The target was the Ig-like C1-type domain of the chicken (Gallus gallus) class II histocompatibility antigen B-L beta chain: PKVRIFALQSGSLPQTDRLACYVTGFYPPEIEVKWFQNGQEETERVVSTDVIQNGDWTYQVLVVLEISPRHGDSYVCQVEHTSLQQPIT

The starting design was a 91-residue minibinder: SSNYAGMSAEEKFREFGKEGLMKEAIDYSPDILNFYRIIRKLEKKIKKLEKKGTKKAKKEIKKLKKQIKLLEGVIFDLKGNIKEYLLIIAQ

Computed backbone of the complex, before any changes:
Amino acid sequence: PKVRIFALQSGSLPQTDRLACYVTGFYPPEIEVKWFQNGQEETERVVSTDVIQNGDWTYQVLVVLEISPRHGDSYVCQVEHTSLQQPIT
Amino acid sequence: SSNYAGMSAEEKFREFGKEGLMKEAIDYSPDILNFYRIIRKLEKKIKKLEKKGTKKAKKEIKKLKKQIKLLEGVIFDLKGNIKEYLLIIAQ
């Protein structure tokens, strides 16, 4: 799987308020994508697409975390998939 | 790898130069096109579900609309990033 992370902003301020973890090119479709803030898994501020088939037997998913921008915070997107020997972080 | 996504456009310019910003802007374009393709797929699925009119179909429509709104927001923000990168590159 290929992982791309986007820092996003939706307001008039140039401050990041969302992080998107975009995972592509995986098969089979079963995948686990998690966001961690300061080592702690976030579930309630996460919105995602369903896992979507590309038509070439590969799949993709987009997982977006809403953040409150504070300096010193650490964010990690962890991807687990059967094709990986170790999770991507 | 770990801090690249959190860097501002100016920080990325200082670290990776005009070539780095151009590469990232180029790499965003396929992602944006793919997101539009996904939106079209979801819109077609919604139209089919609207014909059913069941309670289950209405629930699924709400879910799909939420995903479309999520994708539209990401596309908008990525286009903003591309514009900022191009302004920096052009100077």

The site lay mainly on the target's β-strands. Binder helix 3 covered target R4, F6, Y22, I52 and Q60, while helix 4 lay across target F6, L8, R18, V64 and the stretch from V47 to D50. Salt bridges joined binder D31, K63 and D77 to target R4, D50 and R18, respectively. All structures and outcomes described here were computed predictions, not laboratory measurements. Each mutant was built on, and compared with, the best design so far, termed the incumbent.

The first mutant combined N34T and V74Y. Binder N34, in helix 3, had hydrogen-bonded to target Y22 and Q60, and V74, in helix 4, had rested against target L8. The mutant was predicted to bind far less tightly than the incumbent. It could not be placed reliably on the target, so no contacts explained the loss. A tyrosine may have been too bulky for the valine's space, but neither replacement was tested alone.

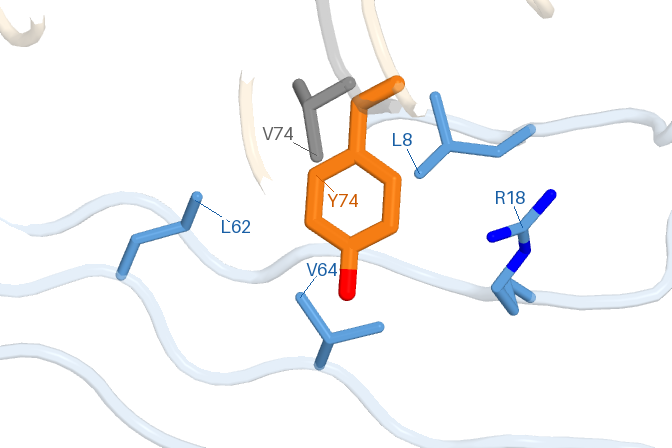
Binder V74Y beside target L8, R18, L62 and V64, with the old side chain gray, the new one orange and target residues blue. Each close-up shows one of several predicted models, with close polar atoms joined by dashes; the discussion ignores those that don't recur across predictions.

D27Y and K41S were paired in helix 3, where D27 had grazed target R4 and K41 had hydrogen-bonded to the backbone of target Q53. The pair was classed as roughly preserving predicted affinity and was not retained. Y27 lay against target R4 and hydrogen-bonded to it and to target K2, whereas S41 found no lasting partner and binder V74 left target L8. Gains and losses may have cancelled.

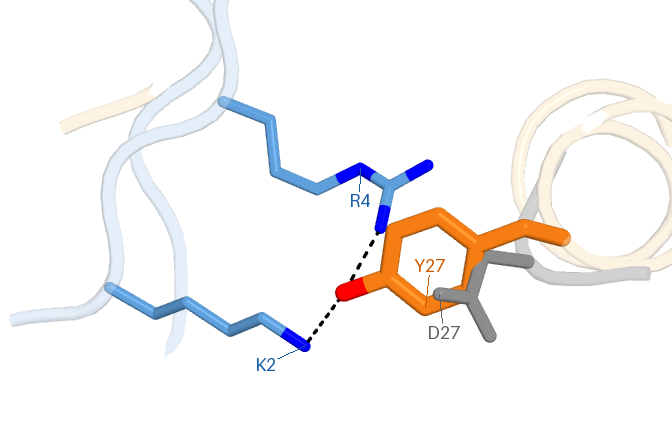
Binder D27Y with target K2 and R4.

D27Y was next combined with L70W. Binder D27 had only skirted target R4, while L70, in helix 4, had nestled against target V47, S48 and V64. Predicted binding went down. No dependable arrangement of the complex emerged, so crowding by the large indole ring remained a conjecture, and the two replacements could not be separated.

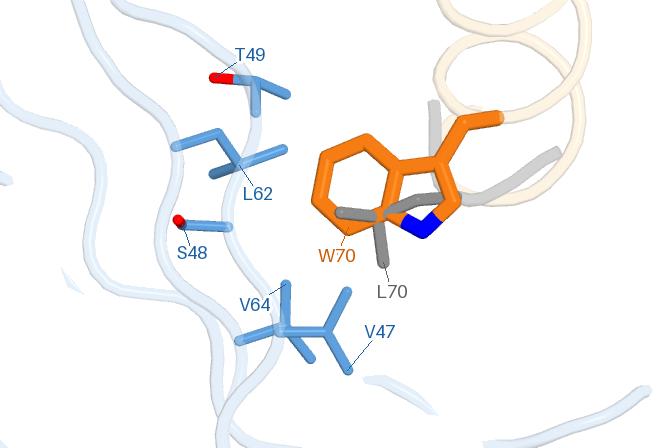
Binder L70W with target V47, S48, T49, L62 and V64.

N34G removed the binder side chain that had hydrogen-bonded to target Y22 and Q60. Neither mutant nor incumbent was clearly the better predicted binder, and the incumbent stayed. G34 made only glancing contact with those residues. Elsewhere, binder S1 reached target T89, and binder D77 gained target Q9 but lost its salt bridge. The asparagine's hydrogen bonds apparently contributed little on balance, as is common when water can replace them.

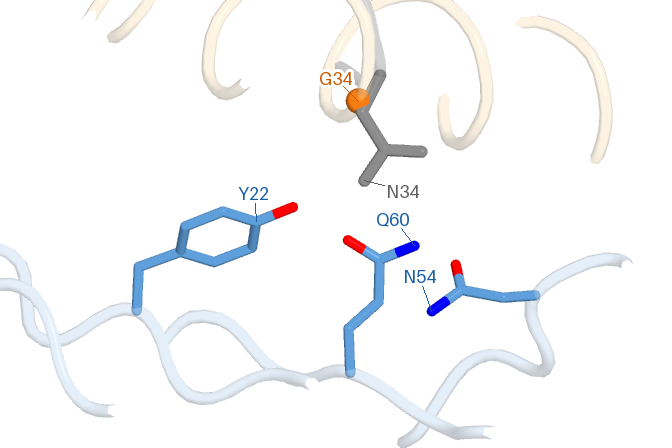
Binder N34G with target Y22, N54 and Q60.

Q67Y replaced a helix 4 glutamine that had touched target T49 and hydrogen-bonded to both the backbone and side chain of target D50. The modelled hold on the target was essentially unchanged, and the replacement was not kept. Y67 lay against both residues and preserved the side-chain hydrogen bond, so the ring's added contact may have offset the lost backbone bond.

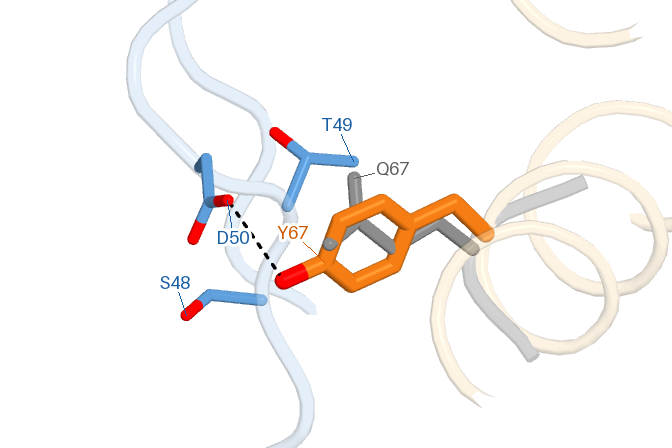
Binder Q67Y with target S48, T49 and D50.

N34G was then paired with G73S in helix 4. Binder N34 had bonded to target Y22 and Q60, and G73 had scarcely reached target R18. This mutant was predicted to enhance binding and became the incumbent. G34 had no stable contact, but S73 hydrogen-bonded to target R18 through both backbone and side chain, and binder E84 bonded to target Q9. Because N34G alone had been neutral, the gain probably came from the serine engaging the arginine.

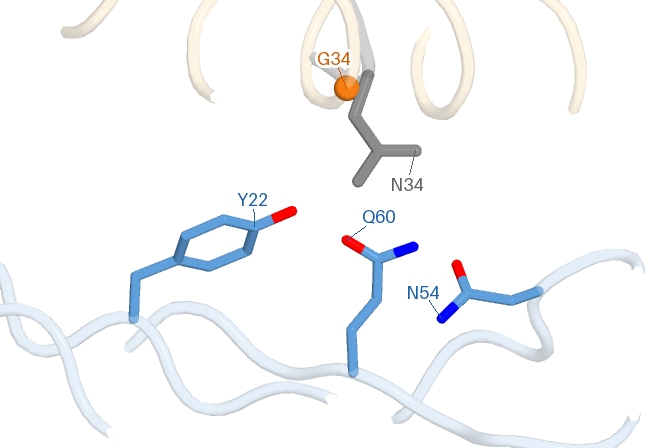
Binder N34G, in the mutant also carrying G73S, with target Y22, N54 and Q60.

L70Y put an aromatic ring where the binder's leucine had met target V47, S48 and V64. The mutant was computed to bind less tightly than the incumbent. Y70 kept target V47 and V64 and hydrogen-bonded to target E66, but lost S48, while binder Q67 parted from target T49. The ring probably fitted this patch less well than leucine, at a cost the new bond did not repay.

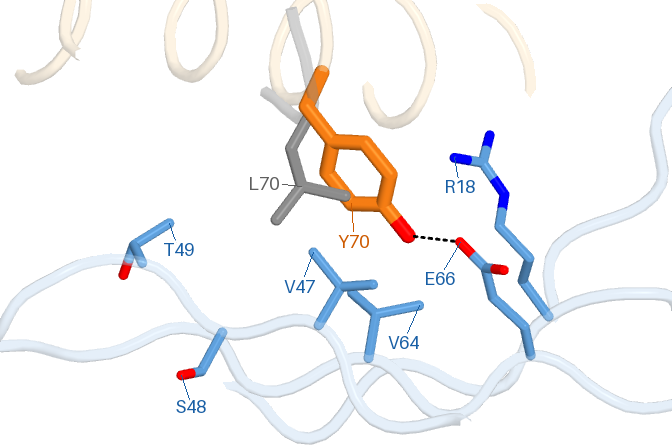
Binder L70Y with target R18, V47, S48, T49, V64 and E66.

L70F and D77M were made together in helix 4. L70 had covered target V47, S48 and V64; D77 had touched target L8 and paired with R18, close to the like-charged target D17. The combination lowered predicted affinity. F70 contacted target V47, T49 and V64, and M77 spread over target L8, Q9, S10 and R18 without a salt bridge. Binder Q67 also lost its bond to the backbone of target D50. Either the ring or the missing charge could have been responsible.

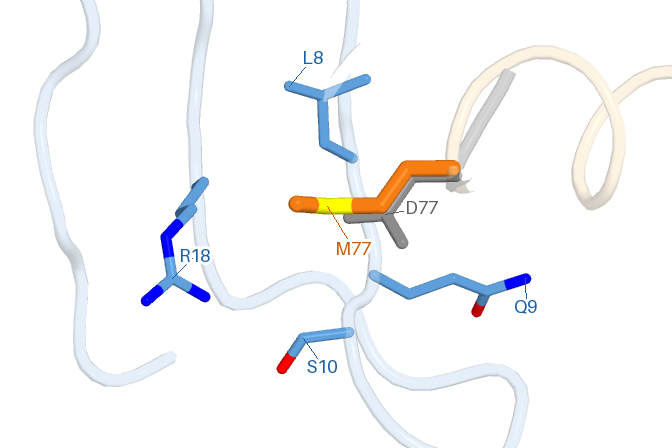
Binder D77M with target L8, Q9, S10 and R18.

D27N and D77V neutralized two binder aspartates, the first marginally touching target R4, the second contacting target L8 and salt-bridged to R18. Computed binding fell. The placement of the mutant was too uncertain to assign contacts. Loss of the charge pair with target R18 was a plausible cause, although it was not isolated.

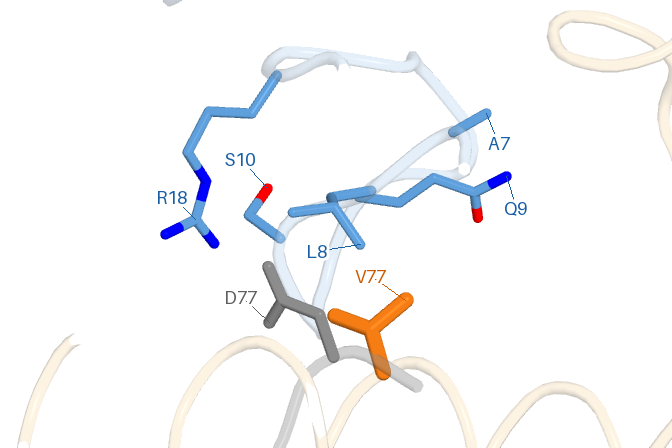
Binder D77V with target A7, L8, Q9, S10 and R18.

S2V in helix 1 accompanied I38M in helix 3. S2 had lacked a regular partner, and I38 had leaned on target I52 and Q60. Of mutant and incumbent, the better predicted binder was the mutant, and both replacements were carried forward. V2 settled against target I5, W35 and Y75, M38 added target T49 and V61, and binder K41 lay along target I52 to N54. Both replacements plausibly buried more nonpolar surface, but their shares were unresolved.

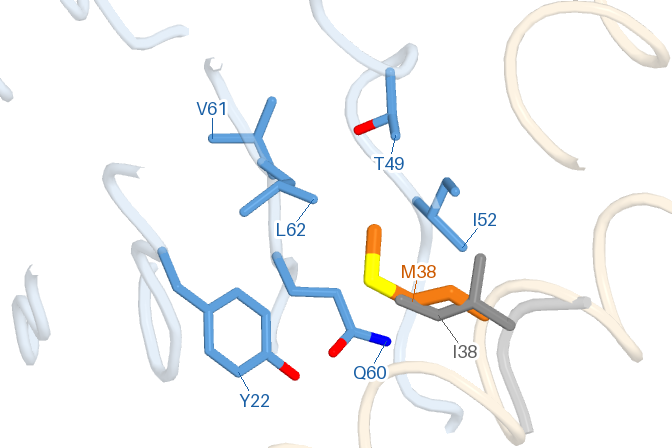
Binder I38M with target Y22, T49, I52, Q60, V61 and L62.

L70E and L78V altered two helix 4 leucines, the first seated on target V47, S48 and V64, the second on target F6 and L8. The predicted hold stayed about the same, and the incumbent remained. E70 still touched target V47 and V64 and formed a salt bridge with R18, while V78 kept only target F6. Binder K63 lost its salt bridge. Glutamate's methylene groups may have partly stood in for leucine, with the new charge pair offsetting losses.

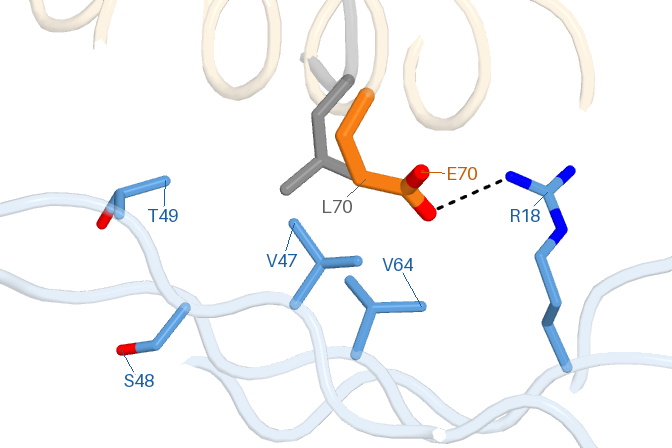
Binder L70E with target R18, V47, S48, T49 and V64.

L70N was combined with N81V, also in helix 4. L70 had occupied the patch around target V47 and V64, and N81 had hydrogen-bonded to the backbone of target A7. The prediction was for reduced binding. Both new side chains merely brushed those partners, and binder S73 lost its backbone bond to target R18. Asparagine probably covered the valines poorly, and a valine side chain cannot hydrogen-bond, so either replacement could have contributed.

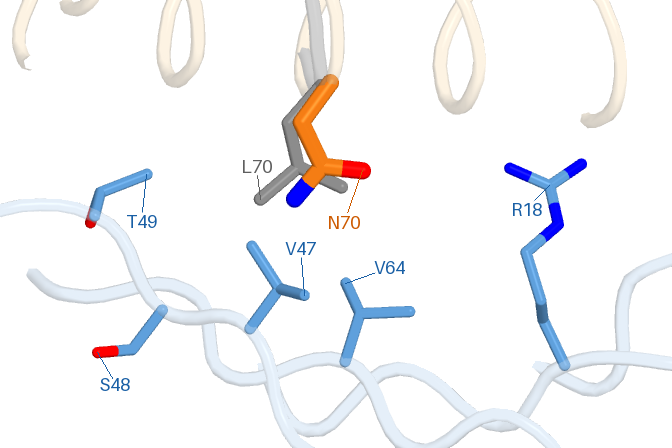
Binder L70N with target R18, V47, S48, T49 and V64.

K41T and L42M changed neighbors in helix 3, where K41 had run along target I52, Q53 and N54 and L42 had touched I52. The mutant was expected to bind about as tightly as the incumbent and was not adopted. T41 retained only target I52, whereas M42 reached target T49 as well as I52, suggesting an even trade of contact.

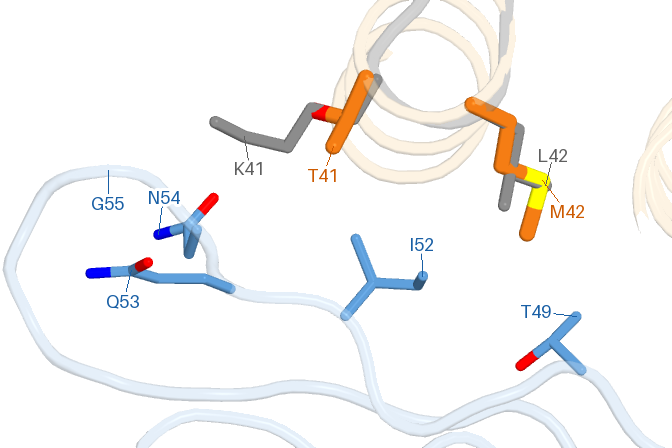
Binder K41T and L42M with target T49, I52, Q53, N54 and G55.

A5T in helix 1 was paired with S73Q. Binder A5 had lightly touched target A7 and T16, and S73 had held target R18 through backbone and side chain. The pair was predicted to be affinity-lowering. T5 now grazed target G72 and D73, and binder S1 bonded to target I88 and T89, suggesting that helix 1 had moved. Binder Q73 kept only the side-chain bond to target R18. Either disturbance might have accounted for the decline.

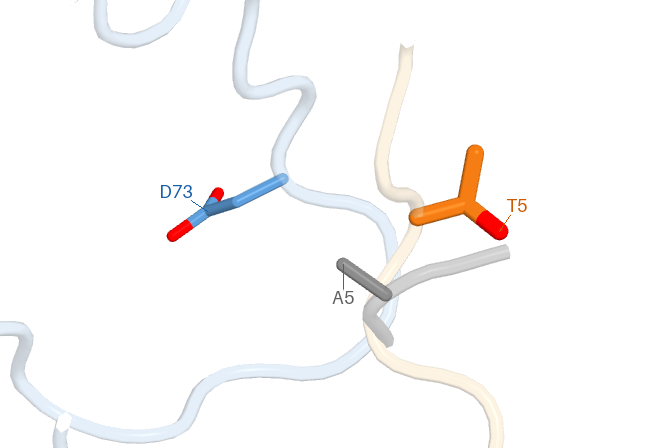
Binder A5T near target D73, with the old binder laid onto the new pose.

M38L was made with the reversion S73G. Binder M38 had spanned target T49, I52, Q60 and V61, and S73 had bonded to target R18. Predicted binding dropped sharply. L38 reached only target I52 and Q60, G73 had no persistent contact, and binder K41 came away from target I52 to N54. Weakening both helices at once probably explained the size of the loss.

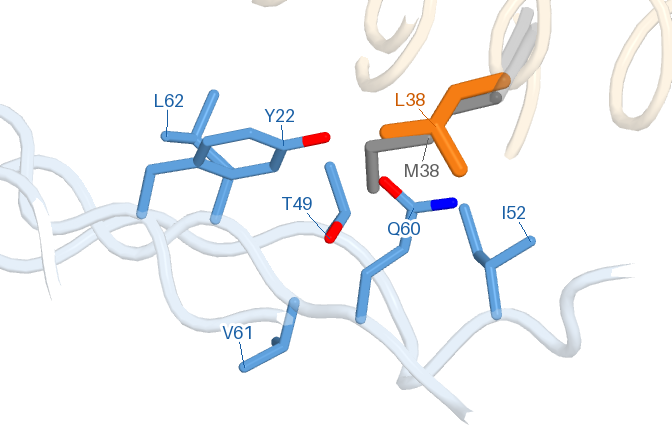
Binder M38L with target Y22, T49, I52, Q60, V61 and L62.

M38Q and K41H replaced the binder methionine lying on target T49, I52, Q60 and V61 and the lysine beside target I52 to N54. The better predicted binder was the incumbent, by a wide margin. Q38 hydrogen-bonded to target Y22 and Q60 but gave up T49 and V61, H41 touched only target I52, and binder S73 lost its backbone bond. Polar bonds may have been a poor substitute for methionine's nonpolar contact, although the histidine could also have mattered.

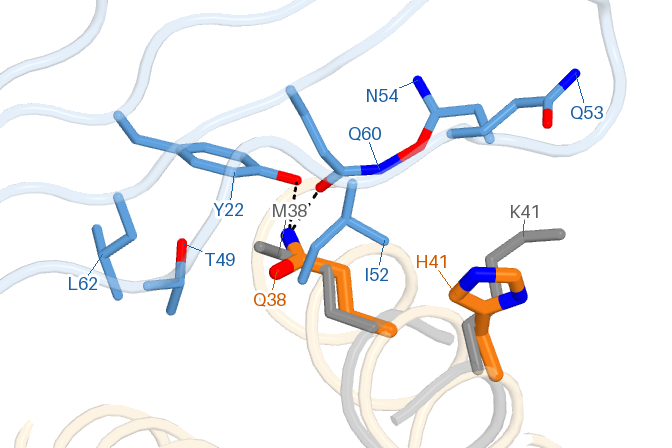
Binder M38Q and K41H with target Y22, T49, I52, Q53, N54, Q60 and L62.

G6M added a side chain in helix 1, where the glycine had made no consistent contact with the target. The modelled hold tightened greatly, and the mutant became the incumbent. M6 lay against target L19 and Y75, and binder A5 now met target I5 and F6. The methionine probably extended the hydrophobic contact begun by binder V2, and replacing glycine may also have steadied the helix.

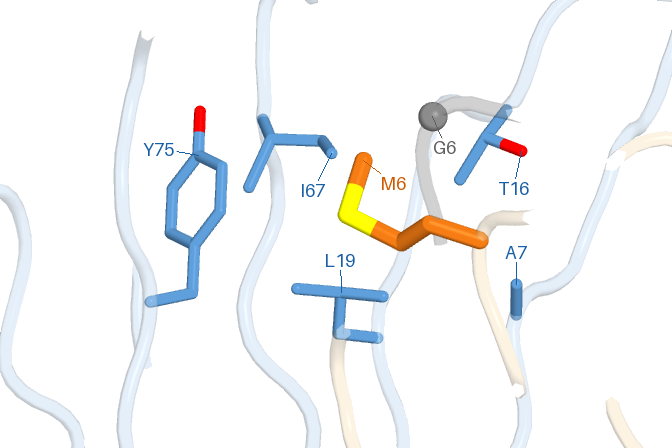
Binder G6M with target A7, T16, L19, I67 and Y75.

Q67K introduced a positive charge where the binder's glutamine had touched target T49 and D50 and bonded to the latter's backbone and side chain. It was predicted to reduce binding. K67 formed a salt bridge with target D50 and bonded to the backbone of target S48, but the glutamine's hydrogen bonds and the salt bridge from binder K63 were lost. The two lysines may have competed for one carboxylate, a difficulty the uncharged tyrosine tried earlier would not have posed.

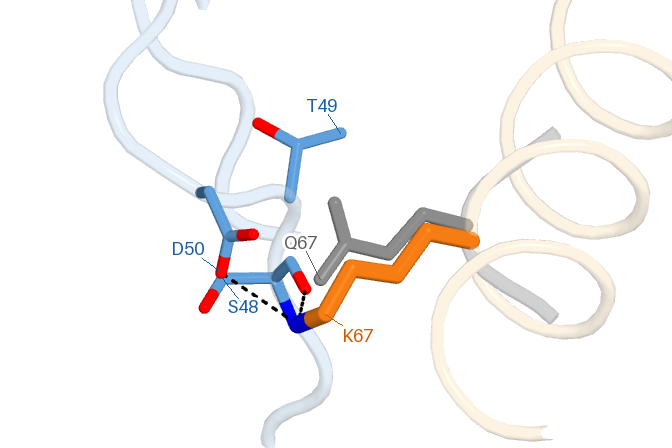
Binder Q67K with target S48, T49 and D50.

The best design overall carried S2V, G6M, N34G, I38M and G73S, had a confidently modelled interface, and was predicted to bind far better than the starting design: SVNYAMMSAEEKFREFGKEGLMKEAIDYSPDILGFYRMIRKLEKKIKKLEKKGTKKAKKEIKKLKKQIKLLESVIFDLKGNIKEYLLIIAQ

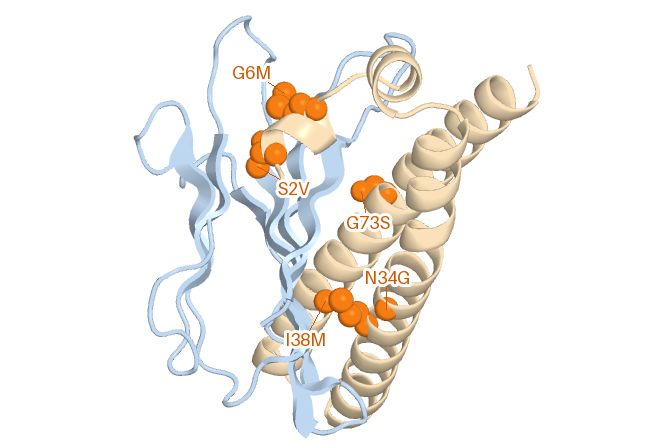
The whole final complex, with the target pale blue, the binder pale orange and side chains that differ from the start as orange spheres.

Taken together, the predictions favored broad nonpolar contact from three binder helices, supported by a few polar links. In helix 1 they favored methionine at position 6 against target L19 and Y75, the clearest gain from a single replacement, alongside valine at 2 against target I5, W35 and Y75. In helix 3 they favored a long, flexible, nonpolar methionine at 38, reaching target T49 and V61, although positions 2 and 38 were never varied alone. Binder Y28, D31 and F35, which covered target R4, F6 and Y22, were never replaced, while positions 34, 41 and 42 tolerated some change.

In helix 4, the predictions favored serine at 73 and aspartate at 77 around target R18, an uncharged hydrogen-bonding residue at 67 with binder K63 facing target D50, and leucine at 70 on target V47 and V64, where glutamate was also tolerated in one double mutant. They disfavored lysine at 67 and aromatic rings at 70. On the less certain evidence of paired replacements, they also disfavored asparagine at 70, tyrosine at 74, leucine or glutamine at 38, and removal of binder S73, D77 or N81. A new hydrogen bond or salt bridge generally brought no predicted benefit when it displaced contacts already in place.